The chemical problem at this site is to cover a β-sheet surface and its adjoining loops, where aromatic and aliphatic side chains lie among charged groups and exposed backbone. The target is a DUF1579 domain-containing protein from Alphaproteobacteria, and the binder is a helical 77-residue minibinder. All structures and binding effects are computed and await experimental testing.

Target sequence: MKTMIAGAAGALALSGSAWAQQPAEPPAEALHYLIGEWDGTGWAAGPDGRRSEFRVHEIITSRAGGHAVSMQGAGYASFGEGQPERQVHDAFALMWADRDGSYHIRSVVMQGHTVETEIELGENSFQWGFDAGPMGETRYTTTVEDGVWHEVGERRTGEGDWTVFLEMTLERAG

Starting binder: GPDLYEALVRLLGDPELAREIDFQLYFYGGPADARKFRYIYRRLREAGVPREEILDAFRPFMSEEDFERLRRRVARE

Here is the predicted structure of the unmutated complex.
Amino acid sequence: MKTMIAGAAGALALSGSAWAQQPAEPPAEALHYLIGEWDGTGWAAGPDGRRSEFRVHEIITSRAGGHAVSMQGAGYASFGEGQPERQVHDAFALMWADRDGSYHIRSVVMQGHTVETEIELGENSFQWGFDAGPMGETRYTTTVEDGVWHEVGERRTGEGDWTVFLEMTLERAG
Amino acid sequence: GPDLYEALVRLLGDPELAREIDFQLYFYGGPADARKFRYIYRRLREAGVPREEILDAFRPFMSEEDFERLRRRVARE
């Protein structure tokens, strides 16, 4: 009679394989093109228009069974001839799809600032933004094409035209 | 309107450090609020800038409510 308890091992196998592994269509499929590791360079400018160049590394990982991606970003720049690089960007973000089909981002950066907002989707592309207070309205547009991540940051004040203050180009690492 | 980079240069006397701090505010820096200005405050204090000079320079960049929130937070530090 106790030999029939061998079915307990079979039950563990069934519980582990049948229910936990059954795939469902991931609701965040429109973000999966971002998954991977990326290296590149870019520039950013303050209100005076003076550019500083930086290098950047991004790691995008599938999370929560494909319902989300996480983004880890690090950026480095130097400020003056002969000056060593300093880390000027350290960010973590989560991007996900809600049940109603809308997409969202929540981010936190090394300065402690956070943003949560809806994402606008395009073909292998997304845009998000926020009101940056005295610096005006800010938006970022990323497009991935042929293994190249191109990102543009734009800002405007009031009803003025959008101007580019950040641009970066990354390629897949490895 | 007020120019944060110019204020940072005045307070620091170091244009390269002012540029580093200013750059960090635009690179995915998000909305201006007390948390962002608390970060800048700490950077300026580490550079030796007196507390009241920093607070006076920050006042034009935030609402009265946000400024009082900042002042209370840094008084505890």

Initially, binder helix 2 makes most of the contacts, extending from target R50, F79 and R86 across V88 and H89 to Y140. Helix 3 meets target Q111 and G112. Each variant is built on the best design so far and compared with it.

Mutating Q to A at position 24, F to Y at 27 and K to V at 36 is expected to strengthen binding. Binder residue 24 trades packing on target V88 for a backbone hydrogen bond to Q111. Binder Y27 only grazes the target, whereas F27 packed on target F54, H89 and L166, and residue 36 stays peripheral. These contacts do not readily explain the gain. All three mutations are kept.

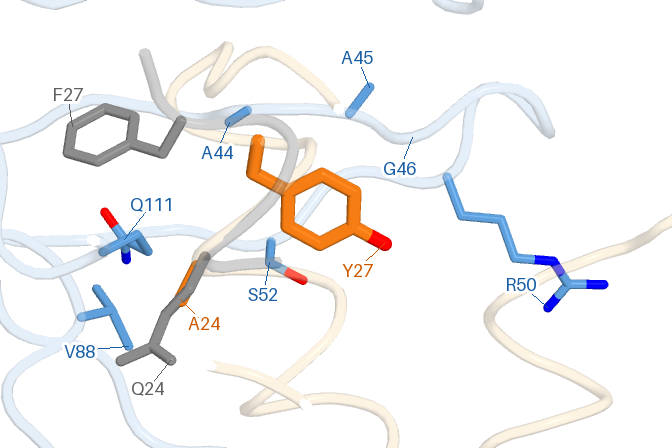
F to Y at 27 and Q to A at 24 near target A44, V88 and Q111, with the old binder overlaid on the new pose (old side chains gray, new orange, target blue). In every panel, a dashed line is a polar contact in that particular model; a bond that most other predictions lack is treated as absent in the text.

With F to L at position 23 and Y to N at 28, affinity is estimated to be higher. Binder L23 still packs on target S52, F79 and V88 but gives up A44 and F54. Binder N28 loses the tyrosine's backbone hydrogen bond to target Y140 and instead bonds to H89, Q111 and the V88 backbone. A small amide plausibly suits this polar patch, though the two effects cannot be separated. Both mutations carry forward.

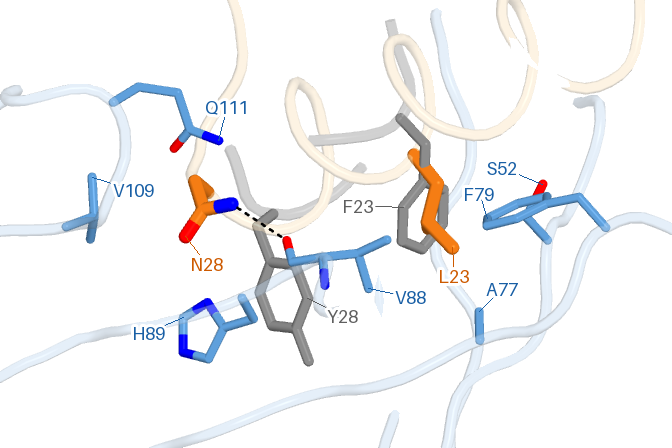
Y to N at 28 and F to L at 23, with target F79, V88, H89 and Q111.

For Y to W at position 5 with D to H at 33, the prediction is worse binding. The larger ring packs on target R50, which the tyrosine only brushed, while residue 33 remains marginal to target H113. Binder A32 loses its packing on that histidine, a possible cost. Neither mutation is retained.

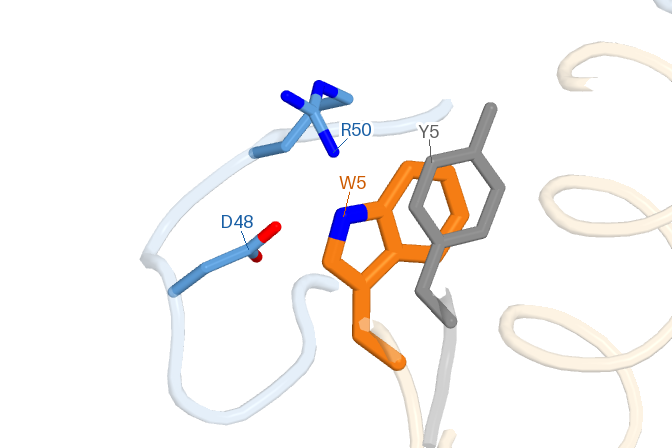
Y to W at 5, beside target D48 and R50.

Once P to A at position 31 and V to A at 49 are made, the modelled interaction is strengthened. Binder residue 31 moves from target M135 to H113, and residue 49 has no stable contact in either form. Binder G29 and A32 gain backbone hydrogen bonds to target T138 and A132, respectively, suggesting that removing the rigid proline lets the loop settle. Both mutations are kept.

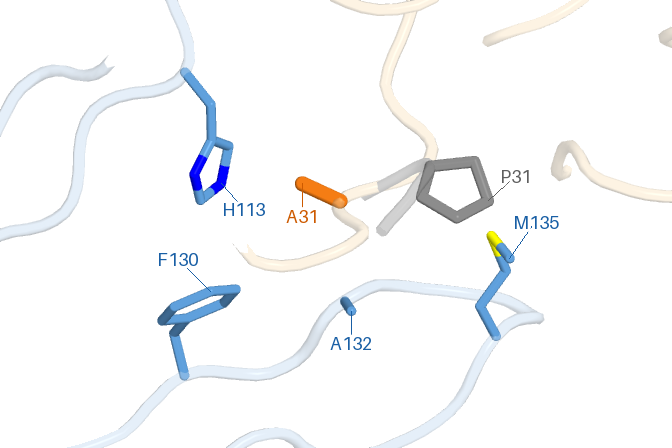
P to A at 31, with target H113, F130, A132 and M135.

The variant with N to Q at position 28 and R to S at 35 has predicted binding on par with the best design so far. The longer amide packs on target V109 but loses the bonds to V88 and H89. Binder S35 touches target G112 without the arginine's hydrogen bond. A new backbone bond from binder Y27 to target Y140 may compensate. The pair is not adopted.

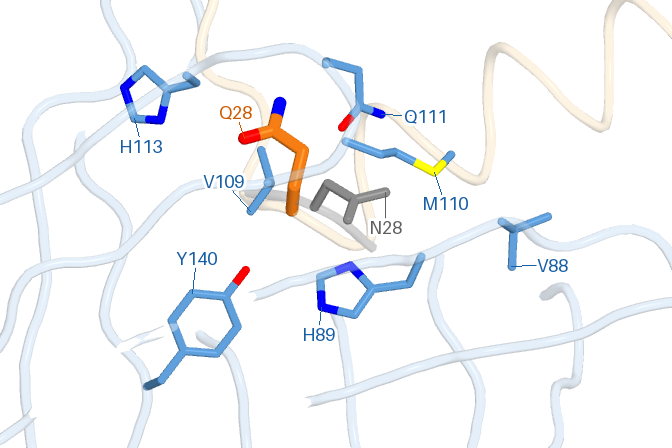
N to Q at 28, with target V88, H89 and V109.

Mutating L to I at position 23 and F to M at 61 is expected to weaken binding greatly. Binder I23 packs on target A44, A45 and S52 but loses F79 and V88, perhaps because a β-branched side chain cannot reach as leucine does. Residue 61 also loses its faint contact with target P134 and M135. Both mutations are discarded.

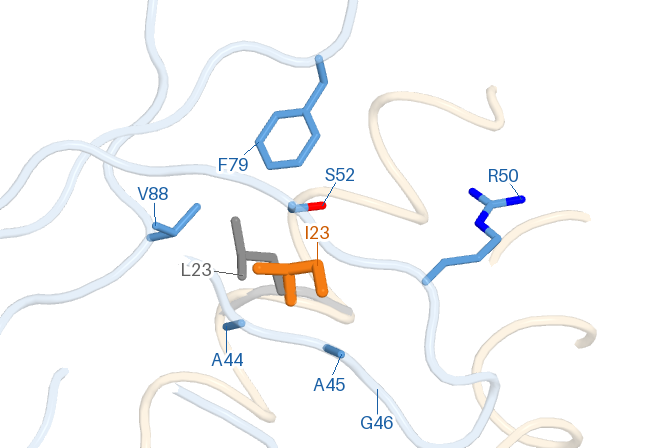
L to I at 23, with target A44, S52, F79 and V88.

With E to K at position 20 and Y to A at 27, affinity is estimated to be far lower. Binder E20 had formed a salt bridge with target R86, and Y27 had come to pack on target F54, G75, V88, H89 and L166. The variant cannot be placed reliably, so its contacts are unknown. Charge reversal and loss of the ring are both plausible causes, and neither mutation is kept.

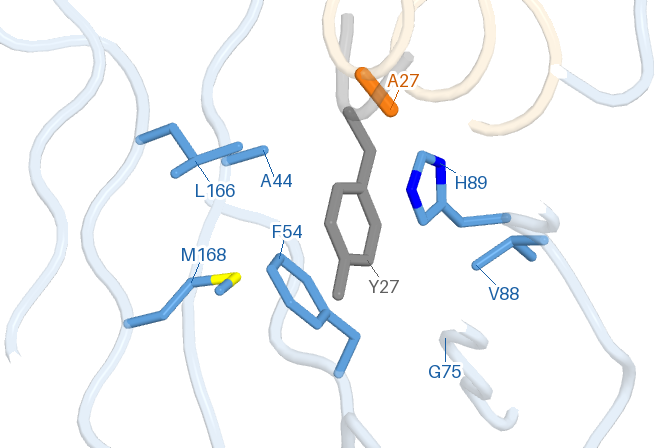
Y to A at 27, with target F54, V88, H89 and L166.

For E to W at position 20 alone, the prediction is much worse binding. Tryptophan still packs on target F79 and R86 and adds a hydrogen bond to the Q87 backbone, but the salt bridge is gone. Bulk apparently cannot replace the charge pairing, and the glutamate stays.

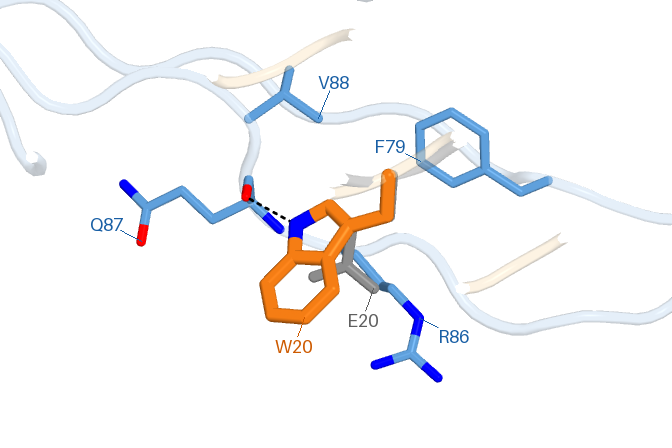
E to W at 20, with target F79, R86 and Q87.

Once Y to Q at position 5 and E to L at 20 are made, the modelled interaction is severely undermined. No dependable pose emerges. Binder Y5 had only brushed target R50, so losing the acid opposite target R86 is the likelier cause, consistent with the lysine and tryptophan variants. Both mutations are dropped.

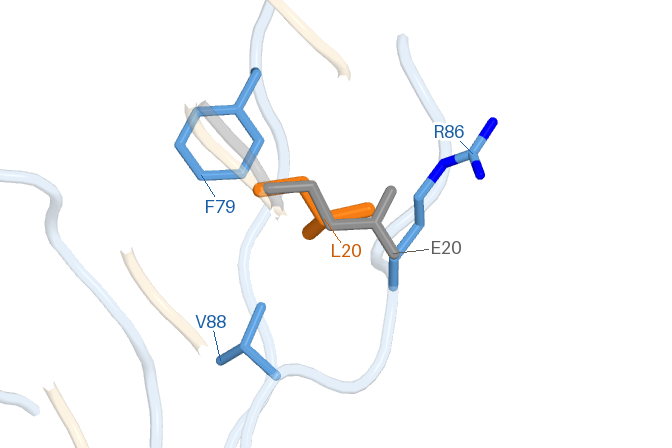
E to L at 20, with target F79, R86 and V88.

The variant with L to F at position 4 has stronger predicted binding. Neither side chain in helix 1 holds a contact with the target. Elsewhere, new hydrogen bonds join the binder Y27 backbone to target H89 and binder N28 to the target D90 backbone, while binder G29 loses its bond to target Y140. The benefit is presumably indirect, perhaps through internal packing. The mutation is kept.

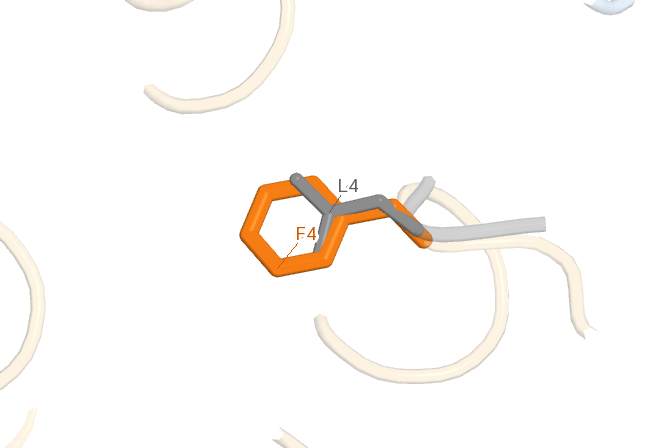
L to F at 4, with no target residue near enough to draw.

Mutating R to G at position 19 and Y to N at 26 is expected to leave binding about unchanged. Residue 19 nearly loses target F79, and residue 26 keeps target A45 and G46 but loses P47 and M135. A new salt bridge from binder E16 to target R86 may offset this. The pair is not adopted.

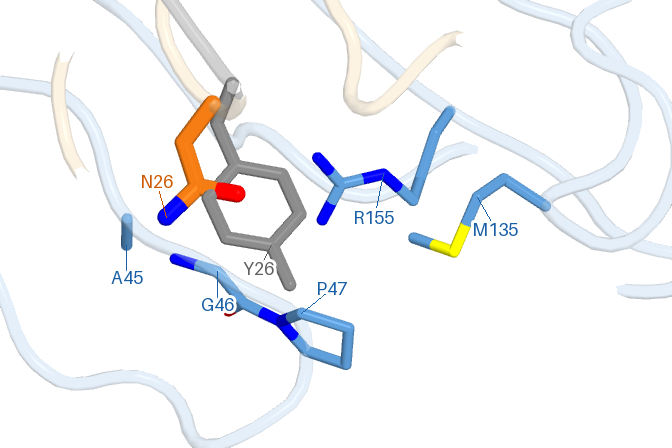
Y to N at 26, with target A45, G46, P47 and M135.

With R to K at position 71, affinity is estimated to be close to that of the best design so far. This helix 5 substitution preserves charge, and neither residue steadily touches the target. The arginine stays.

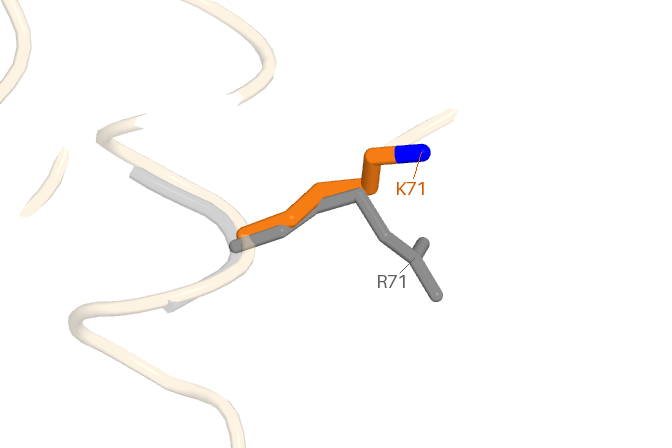
R to K at 71, with no target residue in range.

For D to S at position 3 with Y to F at 26, the prediction is better binding. Binder D3 lay near the like charge of target D48, whereas serine hydrogen-bonds to it. Binder F26 retains packing on target G46, P47 and M135, though not A45. Relief of repulsion is a plausible explanation, but it is not isolated. Both mutations carry forward.

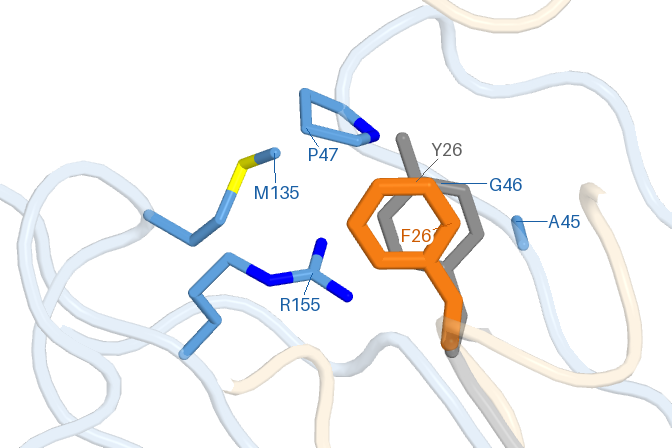
Y to F at 26, with target G46, P47 and M135.

Once L to V at position 23 and R to A at 35 are made, the modelled interaction is weakened. Valine, like isoleucine, loses target V88. Alanine loses both the packing and the backbone hydrogen bond at target G112, and binder S3 separates from target D48. Any of these losses could contribute, and neither mutation is retained.

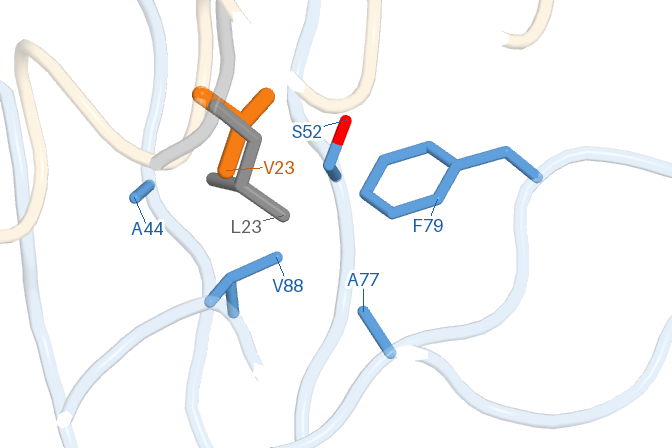
L to V at 23, with target A44, S52, F79 and V88.

The variant with N to D at position 28 and G to M at 30 has far weaker predicted binding. Aspartate keeps the hydrogen bond to target H89 but loses those to Q111 and the V88 backbone. Methionine packs on target M135, which binder F26 relinquishes. Burying a charge or restricting a glycine-containing loop could be responsible. Both mutations are discarded.

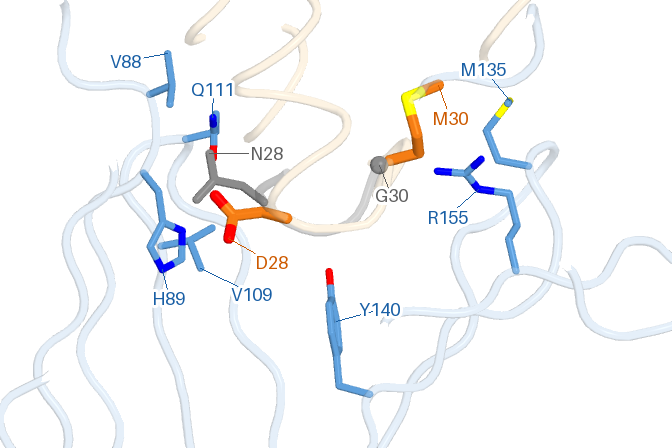
N to D at 28 and G to M at 30, with target H89, V109 and M135.

Mutating A to P at position 24 and N to H at 28 is expected to weaken binding greatly. Proline preserves the alanine's contacts with target V88 and Q111 but may strain helix 2. Histidine shifts toward target H113, F130 and Y140, abandoning the asparagine's hydrogen bonds. Since the glutamine variant tolerated a similar loss, ring bulk or the proline may matter more. Neither mutation is kept.

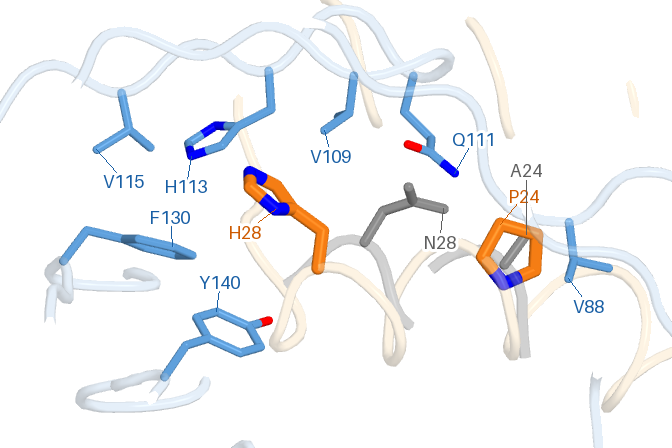
N to H at 28 and A to P at 24, with target V88, Q111, H113 and F130.

The overall best design is the variant that introduced S3 and F26, which also carries F4, L23, A24, Y27, N28, A31, V36 and A49. It is predicted to bind far better than the starting design, with a confidently modelled interface.

Final binder: GPSFYEALVRLLGDPELAREIDLALFYNGGAADARVFRYIYRRLREAGAPREEILDAFRPFMSEEDFERLRRRVARE

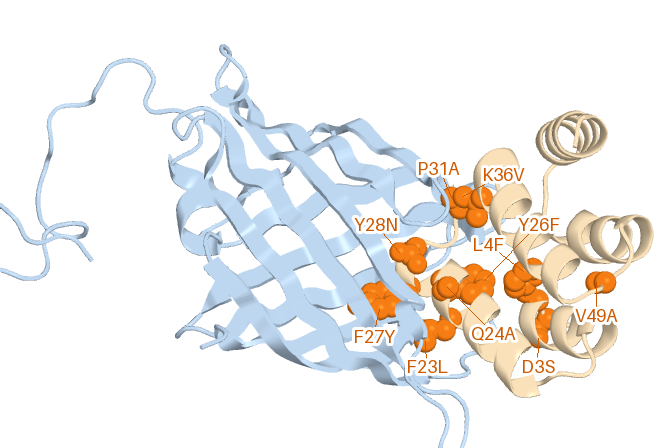
The final complex, with the target pale blue, the binder pale orange and side chains that differ from the start as orange spheres.

For this target, the predictions favor an interface carried by binder helix 2 and the following loop. The clearest preference is for glutamate at position 20, opposite target R86. Evidence from combined mutations supports leucine at 23 against target F79 and V88, an aromatic ring at 27 against target F54 and L166, and a neutral amide at 28 near target H89 and V109. Alanine at 24 and 31, phenylalanine at 26 and serine at 3, beside target D48, accompany predicted gains, while phenylalanine at 4 appears to help indirectly. The predictions disfavor basic or hydrophobic residues at 20 and β-branched residues at 23. Alanine at 27, aspartate or histidine at 28, proline at 24 and methionine at 30 also seem best avoided, although each is tested only alongside another mutation.